A phenylalanine projects from a helix of the target, a YlbF family regulator from Eubacteriales, and rests against the framework of the starting nanobody. Every structure here is a model, so read each effect on binding as a prediction rather than a measurement.

Target sequence: MDRIIEKNLEALVYAVKNSQEYAEYQRIRELVHADPEKEKAIHEFRRRNFELHMRRDVDLFTETDRLEREFAPLRAEPYVNEYLAAELAVCRMVQHINYRLMEEIEFDLGFE

Starting nanobody sequence: EVQLVESGGGLVQAGESLRLSCAASGSLFFIRIYGWYRQPPGKQREGVAAIIFDGRIKYAESVKGRFAISKANAKNTVYLQMNSLRPEDTAVYYCKVLEGYFSYWGQGTQVTVSS

Modelled complex:
């Protein structure tokens, strides 16, 4: 890979790791990680959510409502929604970087 | 927080068409699921159409073949084209965005279909 590209990539990684979004994610992750049963429950919720959206043979509307009600007690516990929100904030930042890169170099893969 | 604004509702006669729009705040990200829901008079809110993050589209059986959901990424806007409208399609229509694990709803737009 070009040395100039590598240097700028390193700078971008540094900026991401020092962002407010990443700092908040790391802070909340530590709080969740200190409670293994809560962490395990969060991972189960994520797995169930992923499986729901990947299925082709379900009534998405009804099953989404059911899943939300099932996990509402978990999401009411301390740090759970904060963790999910902090994770999303980092995901948004990374996806924004990718979107800006593709847009600015006019690289369209035709997936729209 | 994602803000959603619906428009395009109104009063129409059975058999006519309407196009609903939903302007979403923020950038369009691949982790969003866009949907239209409706609440008929005296009934529970029900799903109508959705675009999954991988581009798959889902419809409720009652609207399949008559309604079409689409999105315009450049305008950060989701549409619901409603053709061959029936009196039973009368409802308040809501736009919904699911981003990550968080749902955001619009204020709703009234659609009334007279016989």
């Amino acid at each position: 890979m070009d040395r100039i590209i590598e240097k700028n990539l390193e700078a971008l990684v540094y900026a991401v790791k020092n962002s407010q979004e990443y700092a908040e994610y790391q802070r909340i992750r530590e709080l969740v990680h200190a409670d293994p049963e809560k962490e395990k429950a969060i991972h189960e919720f994520r797995r169930r959510n992923f499986e729901l959206h990947m299925r082709r043979d379900v009534d998405l509307f009804t099953e989404t409502d059911r899943l939300e009600r099932e996990f509402a007690p978990l999401r009411a516990e301390p740090y759970v929604n904060e963790y999910l929100a902090a994770e999303l904030a980092v995901c948004r930042m990374v996806q924004h970087i990718n979107y800006r890169l593709m847009e600015e170099i006019e690289f369209d893969l035709g997936f729209e | 927080e994602v803000q959603l604004v619906e428009s395009g509702g109104g009063l129409v006669q059975a058999g006519e068409s309407l196009r609903l729009s939903c302007a979403a705040s923020g950038s369009l990200f691949f982790i969003r699921i866009y949907g239209w829901y409706r609440q008929p008079p005296g009934k529970q809110r029900e799903g109508v159409a959705a675009i999954i993050f991988d581009g798959r589209i889902k419809y409720a059986e009652s609207v399949k073949g008559r309604f079409a959901i689409s999105k315009a990424n450049a305008k950060n806007t989701v549409y619901l084209q409603m053709n061959s409208l029936r009196p039973e399609d009368t409802a308040v229509y809501y736009c919904k965005v699911l981003e990550g694990y968080f749902s955001y709803w619009g204020q709703g737009t009234q659609v009334t279909v007279s016989s």

Numbering runs sequentially along each chain, with no antibody scheme. That phenylalanine is target F61, met by binder Y37 and A50. The binder's CDR1 reaches target H53, R92 and Q95, its CDR2 lies near target H53 to F61, and its CDR3 spans target F45 to N49 and R75 to R92. Mutations are always in the binder, and the residues they touch are the target's. Each round is built on, and compared with, the best design so far.

Round 1 combines A50I and F102Y. A50 touches F61, while F102 lies against N81, L84 and A85. Predicted affinity decreases sharply, and the starting design stays. The model finds no reliable placement for this variant, so its contacts cannot be read. Either larger side chain might crowd a close fit.

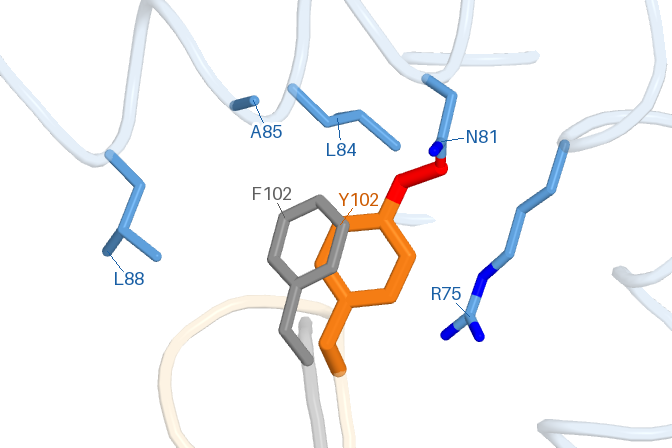
Binder F102Y beside target N81, L84 and A85, with the old side chain in gray, the new one in orange and target residues in blue. Throughout, dashed lines are the polar contacts of just the one model drawn; the text counts only contacts that most of the models share.

Round 2 makes I52F and F53K in CDR2, where I52 touches L60 and F53 touches H53. Predicted affinity increases, and both mutations are kept. F52 reaches both H53 and L60, while K53 has no lasting partner. One ring may now do the work of two residues. In CDR1, F30 also gains L88 and C91, and R32 hydrogen-bonds to N49.

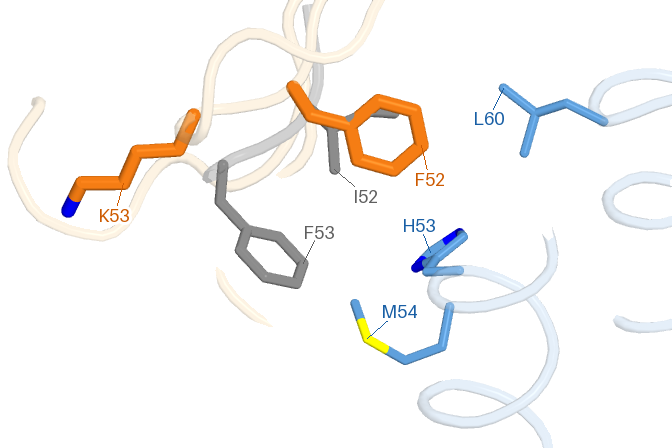
Binder I52F and F53K near target H53, M54 and L60.

Round 3 tries K58Y and G100M. K58 lies against L60, and G100 has no consistent contact. The pair is predicted to boost binding and is carried forward. Y58 spreads over D59, L60 and F61, and M100 reaches L88. Both probably bury more nonpolar surface, though their shares cannot be separated. Binder Y37 gains a hydrogen bond to target D65, while binder R32 loses its bond to N49.

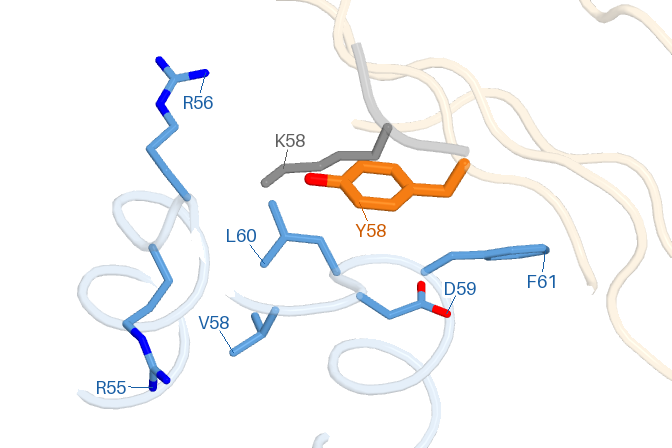
Binder K58Y beside target D59, L60 and F61.

Round 4 pairs F30Y with F102I. F30 rests on L88, C91, R92 and Q95, and F102 on N81, L84 and A85. The variant is much less likely to bind, by the model, and is dropped. Y30 leaves its helix for H53, and I102 trades N81 for L88. Binder R56 also loses its hydrogen bonds to the target backbone, suggesting a wider rearrangement.

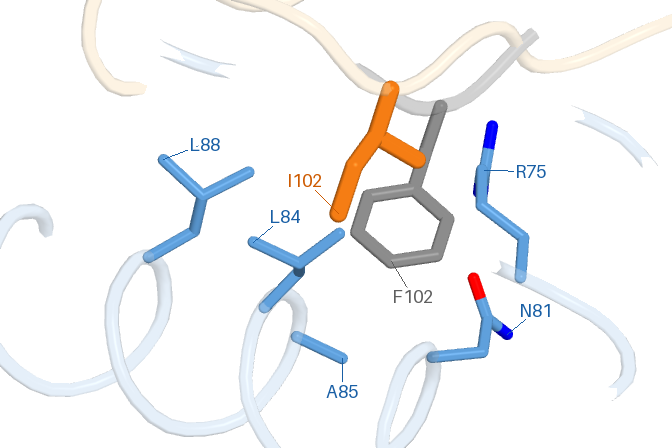
Binder F102I near target N81, L84, A85 and L88.

Round 5 introduces F102W and Y104F. F102 covers N81, L84 and A85, and Y104 hydrogen-bonds to R92. Predicted affinity decreases steeply, so neither is kept. W102 adds L88 to the old contacts, but F104, lacking a hydroxyl, only grazes R92. The lost bond or the bulkier ring could be responsible.

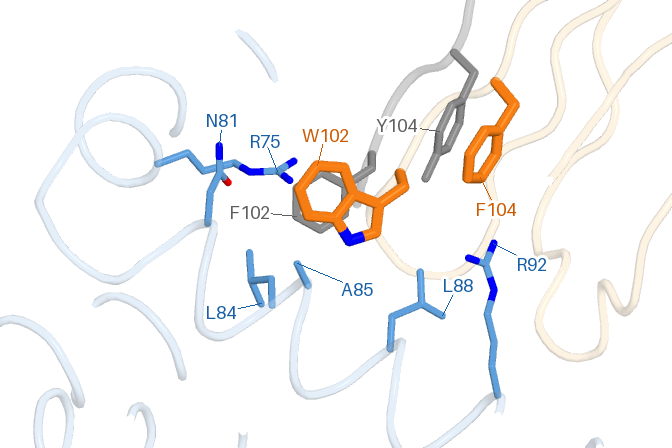
Binder F102W and Y104F with target N81, L84, A85, L88 and R92.

Round 6 makes I33L and S103N. I33 sits against T64, and S103 just brushes E68. By the model, this variant is more likely to bind, and it becomes the best design so far. L33 eases away from T64, while N103 hydrogen-bonds to E68, plausibly because its amide reaches farther than serine's hydroxyl. Binder F29 gains target H96 and Y99, and binder R32 regains N49, although binder K96 loses a salt bridge to E68. Neither mutation can take sole credit.

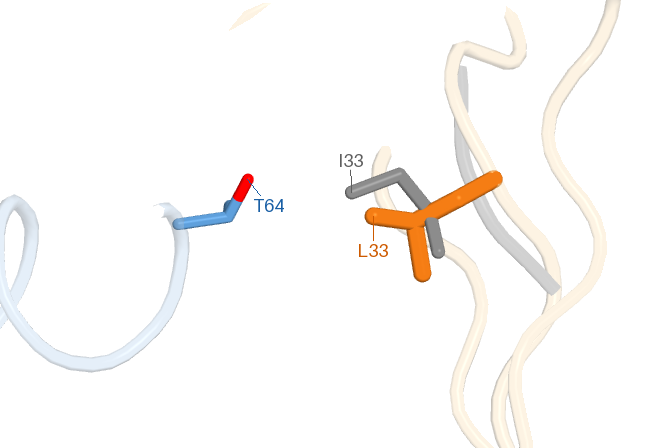
Binder I33L beside target T64.

Round 7 tests F29Y and L98K. F29 lies across R92, Q95, H96 and Y99, whereas L98 only skims T64 and E68. The mutations are predicted to diminish binding greatly and are discarded. Y29 keeps its neighbors and hydrogen-bonds to H96, and K98 bonds to N49. However, the bonds from binder R32 to N49 and binder Y37 to D65 disappear, so the new bonds may come at the expense of existing ones.

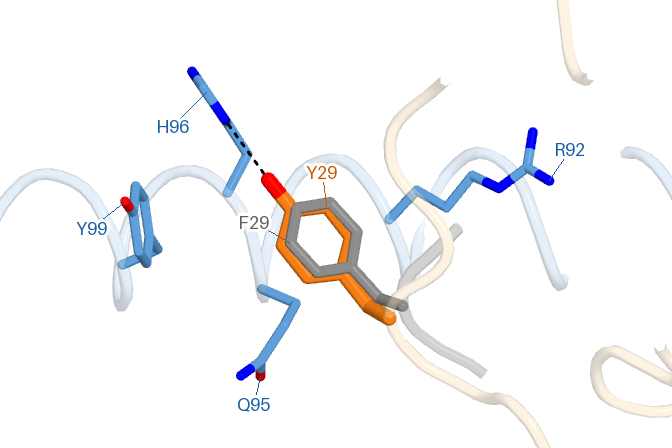
Binder F29Y among target R92, Q95, H96 and Y99.

Round 8 combines R32L with L98K. R32 hydrogen-bonds to N49, and L98 lightly touches T64 and E68. Predicted affinity again decreases sharply, and the variant is set aside. L32 settles against H53, and K98 forms a salt bridge with E68. Lysine has found a polar partner in both settings, yet that may not repay the cost of stripping water from its charge.

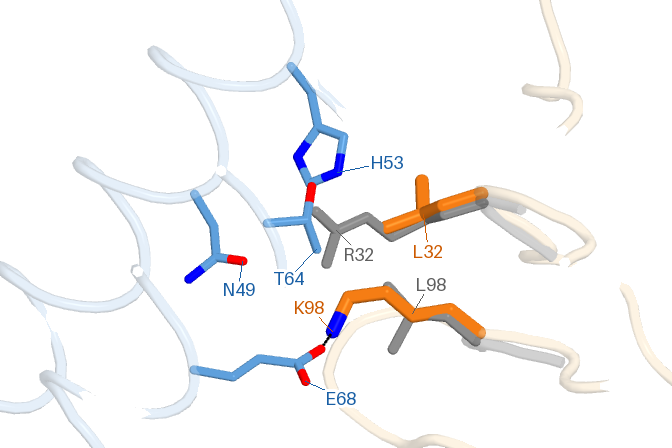
Binder L98K and R32L near target N49, H53, T64 and E68.

Round 9 joins F29Y to R56S. F29 covers R92, Q95, H96 and Y99. Binder R56 hydrogen-bonds to the backbone of H53 and R55, despite lying against the target's own positively charged R56. The model rates this variant far less likely to bind, and it is dropped. Y29 bonds to H96 but loses Y99, while S56 bonds to target R56 and gives up the backbone. Those backbone bonds may be worth more than relief from charge repulsion.

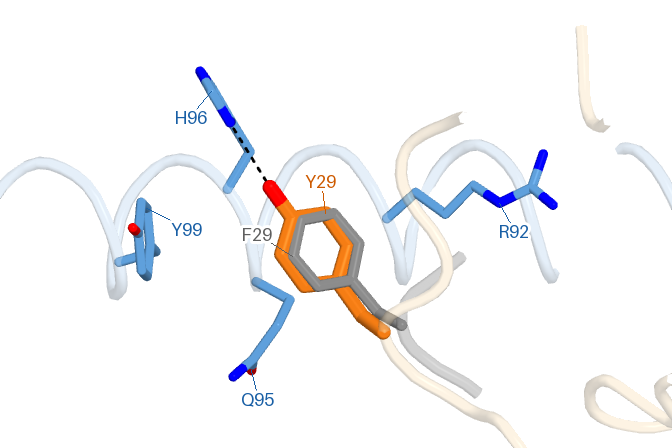
Binder F29Y with target R92, Q95, H96 and Y99.

Round 10 makes R32L and K53I. R32 bonds to N49, while K53 has no regular partner. A large decrease in predicted affinity follows, and neither stays. L32 makes only glancing contact with N49, F50 and H53, and I53 finds nothing to hold. The exchange seems to sacrifice a hydrogen bond for little buried surface.

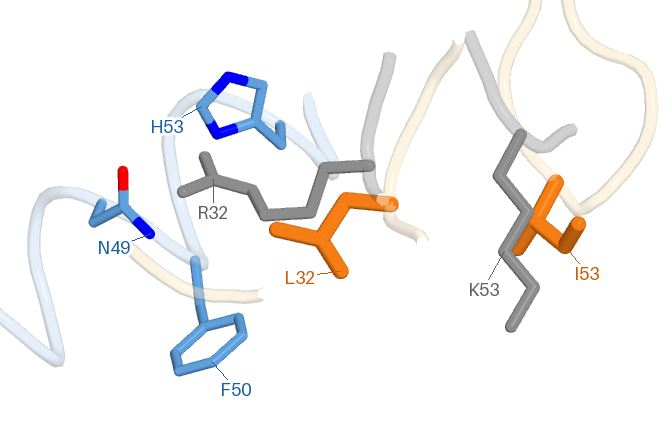
Binder R32L and K53I near target N49, F50 and H53.

Round 11 brings together F29Y and R32L, replacing the ring over R92, Q95, H96 and Y99 and the arginine bonded to N49. The pair is predicted to diminish binding strongly and is rejected. Y29 again bonds to H96, and L32 hardly reaches H53. As in rounds 8 to 10, binder Y37 loses contact with D65 and binder F52 with F61, hinting that the whole nanobody shifts.

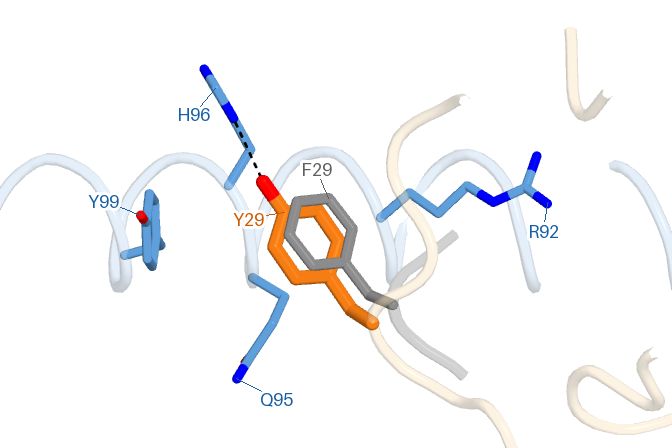
Binder F29Y against target R92, Q95, H96 and Y99.

Round 12 tries F29L and Y101K. F29 spans R92, Q95, H96 and Y99. Y101 nestles among F45, R46, N49 and L84, with its backbone bonded to R75. Predicted affinity decreases drastically, and the best design so far stands. The variant cannot be placed with confidence, so any explanation is tentative. Two broad rings are gone, and lysine would bring positive charge near R46 and R75.

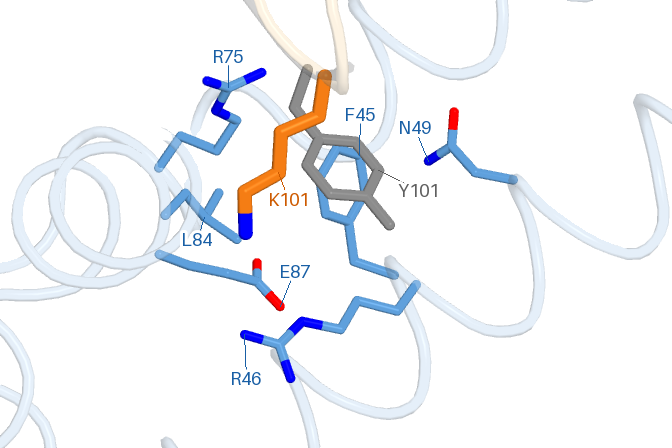
Binder Y101K near target F45, R46, N49, R75 and L84, with the variant overlaid on the earlier design's pose.

Round 13 pairs Y58G with Y104F. Y58 covers D59, L60 and F61, and Y104 bonds to R92. Binding is far less likely, by the model, and both are discarded. G58 scarcely meets F61, and F104 scarcely meets R92. Removing a ring and a hydroxyl probably weakens separate parts of the interface together.

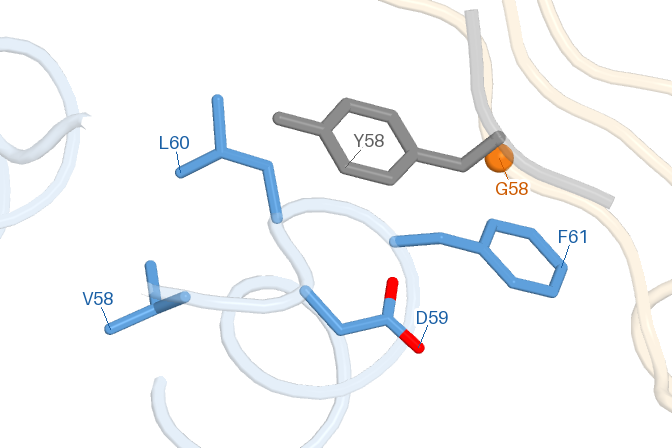
Binder Y58G beside target D59, L60 and F61.

Round 14 introduces F30Y and N103H. F30 now touches C91, R92 and Q95, and N103 bonds to E68. Predicted affinity decreases by a wide margin, so the pair is dropped. Y30 trades R92 for L88 and bonds to Q95, while H103 preserves the bond to E68. These local contacts do not explain the result, though binder Y37 again loses D65 and binder F52 loses F61.

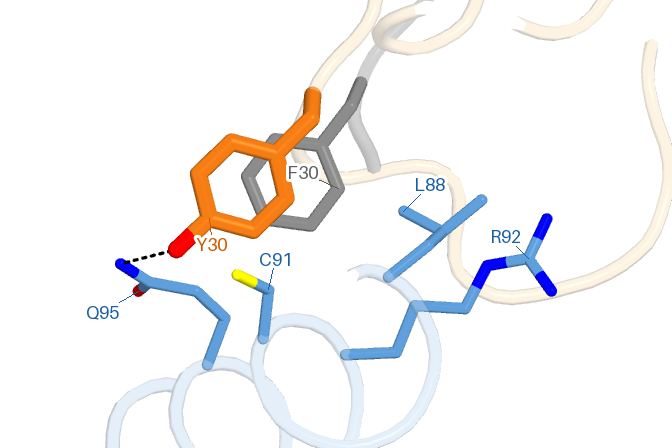
Binder F30Y near target L88, C91, R92 and Q95.

Round 15 makes L28K and L33K, where the leucines lightly brush R92 and T64, respectively. The lysines are predicted to diminish binding severely and are not kept. K28 has no stable contact, and K33 hydrogen-bonds to T64. Added positive charge near R92, or a partly buried charge beside T64, could account for the loss.

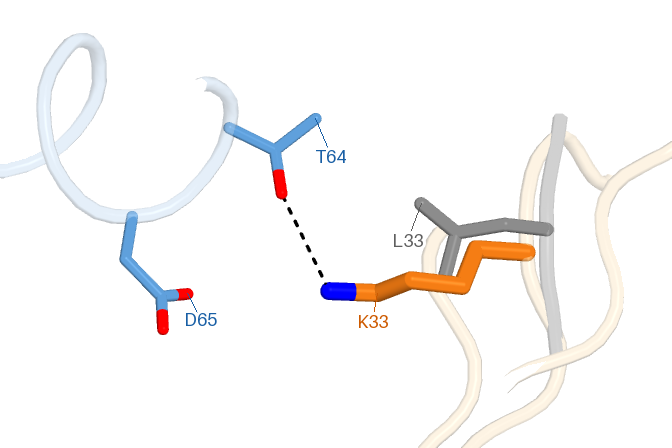
Binder L33K beside target T64 and D65.

Round 16 tests R32F and Y101Q. R32 bonds to N49, and Y101 sits among F45, R46, N49 and L84. The model finds the variant much less likely to bind, and it is set aside. F32 leans on F50 and H53. Q101 keeps F45 and the backbone bond to R75 but loses the rest, suggesting that glutamine cannot fill the ring's space.

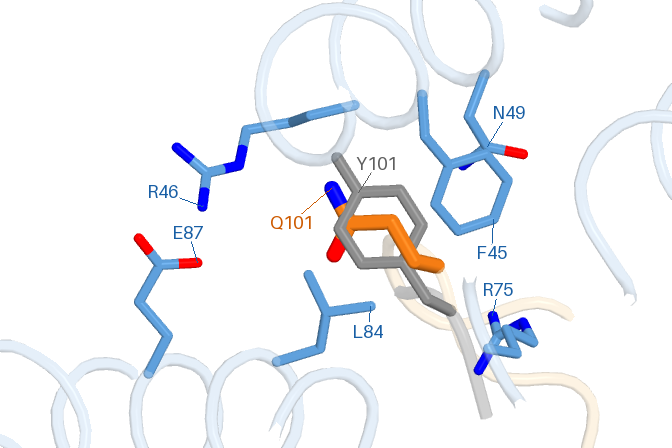
Binder Y101Q among target F45, R46, N49, R75 and L84.

Round 17 combines R56N and Y58L. Binder R56 bonds to the backbone of H53 and R55, and Y58 covers D59, L60 and F61. Predicted affinity decreases greatly, and neither is retained. N56 only rests against target R56, while L58 exchanges D59 for D57 and V58. Like serine, asparagine appears too short to make arginine's backbone bonds.

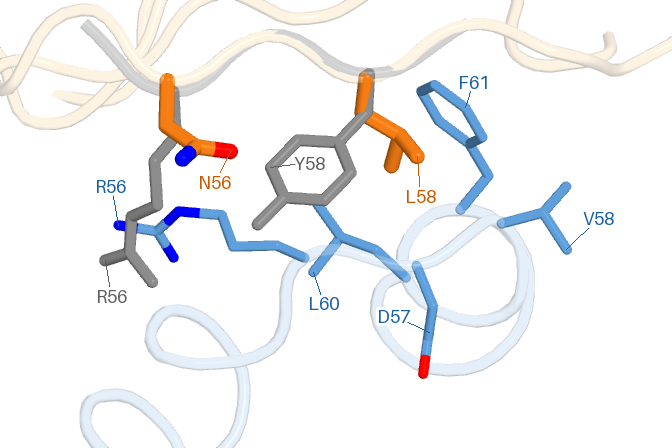
Binder Y58L and R56N near target R56, D57, V58, L60 and F61, with the old binder overlaid on the new pose.

The best design overall comes from round 6 and carries I33L, I52F, F53K, K58Y, G100M and S103N. Its predicted affinity is far higher than the starting nanobody's, and its interface is modeled with confidence.

Final nanobody sequence: EVQLVESGGGLVQAGESLRLSCAASGSLFFIRLYGWYRQPPGKQREGVAAIFKDGRIYYAESVKGRFAISKANAKNTVYLQMNSLRPEDTAVYYCKVLEMYFNYWGQGTQVTVSS

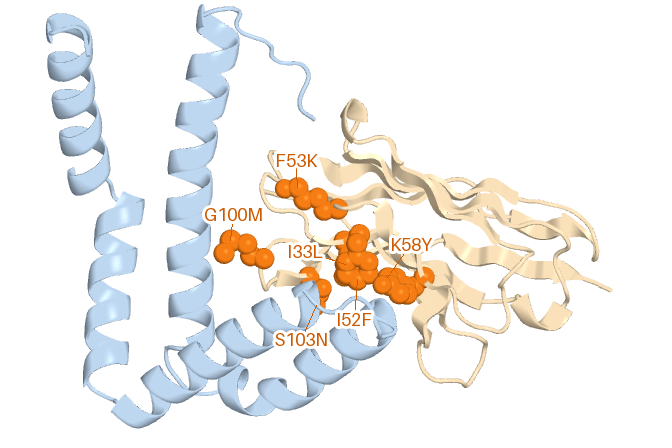
The final complex, with the target in pale blue, the binder in pale orange and side chains that differ from the start as orange spheres.

Because mutations came in pairs, preferences at single positions remain inferences. The predictions favor aromatic cover on the target's nonpolar patches: binder Y37, F52 and Y58 around target L60 and F61, with a small A50 alongside; binder F29 and F30 along target C91 to Y99; binder Y101 among target F45, R46, N49 and L84; and binder F102 on target L84 and A85. A flexible, nonpolar M100 suits target L88.

They also favor polar partners with the right reach. Binder R32 serves target N49, and binder R56 the backbone of target H53 and R55. Binder Y37 and K96 meet target D65, binder N103 meets target E68, and binder E99 and Y104 meet target R92.

The predictions disfavor adding hydroxyls to binder F29, F30 or F102, removing the one on Y104, replacing the rings at 58, 101 or 102, giving up either interface arginine, and putting lysine at 28, 33 or 98. On this target, a new hydrogen bond is a poor guide to predicted affinity unless the surrounding contacts survive.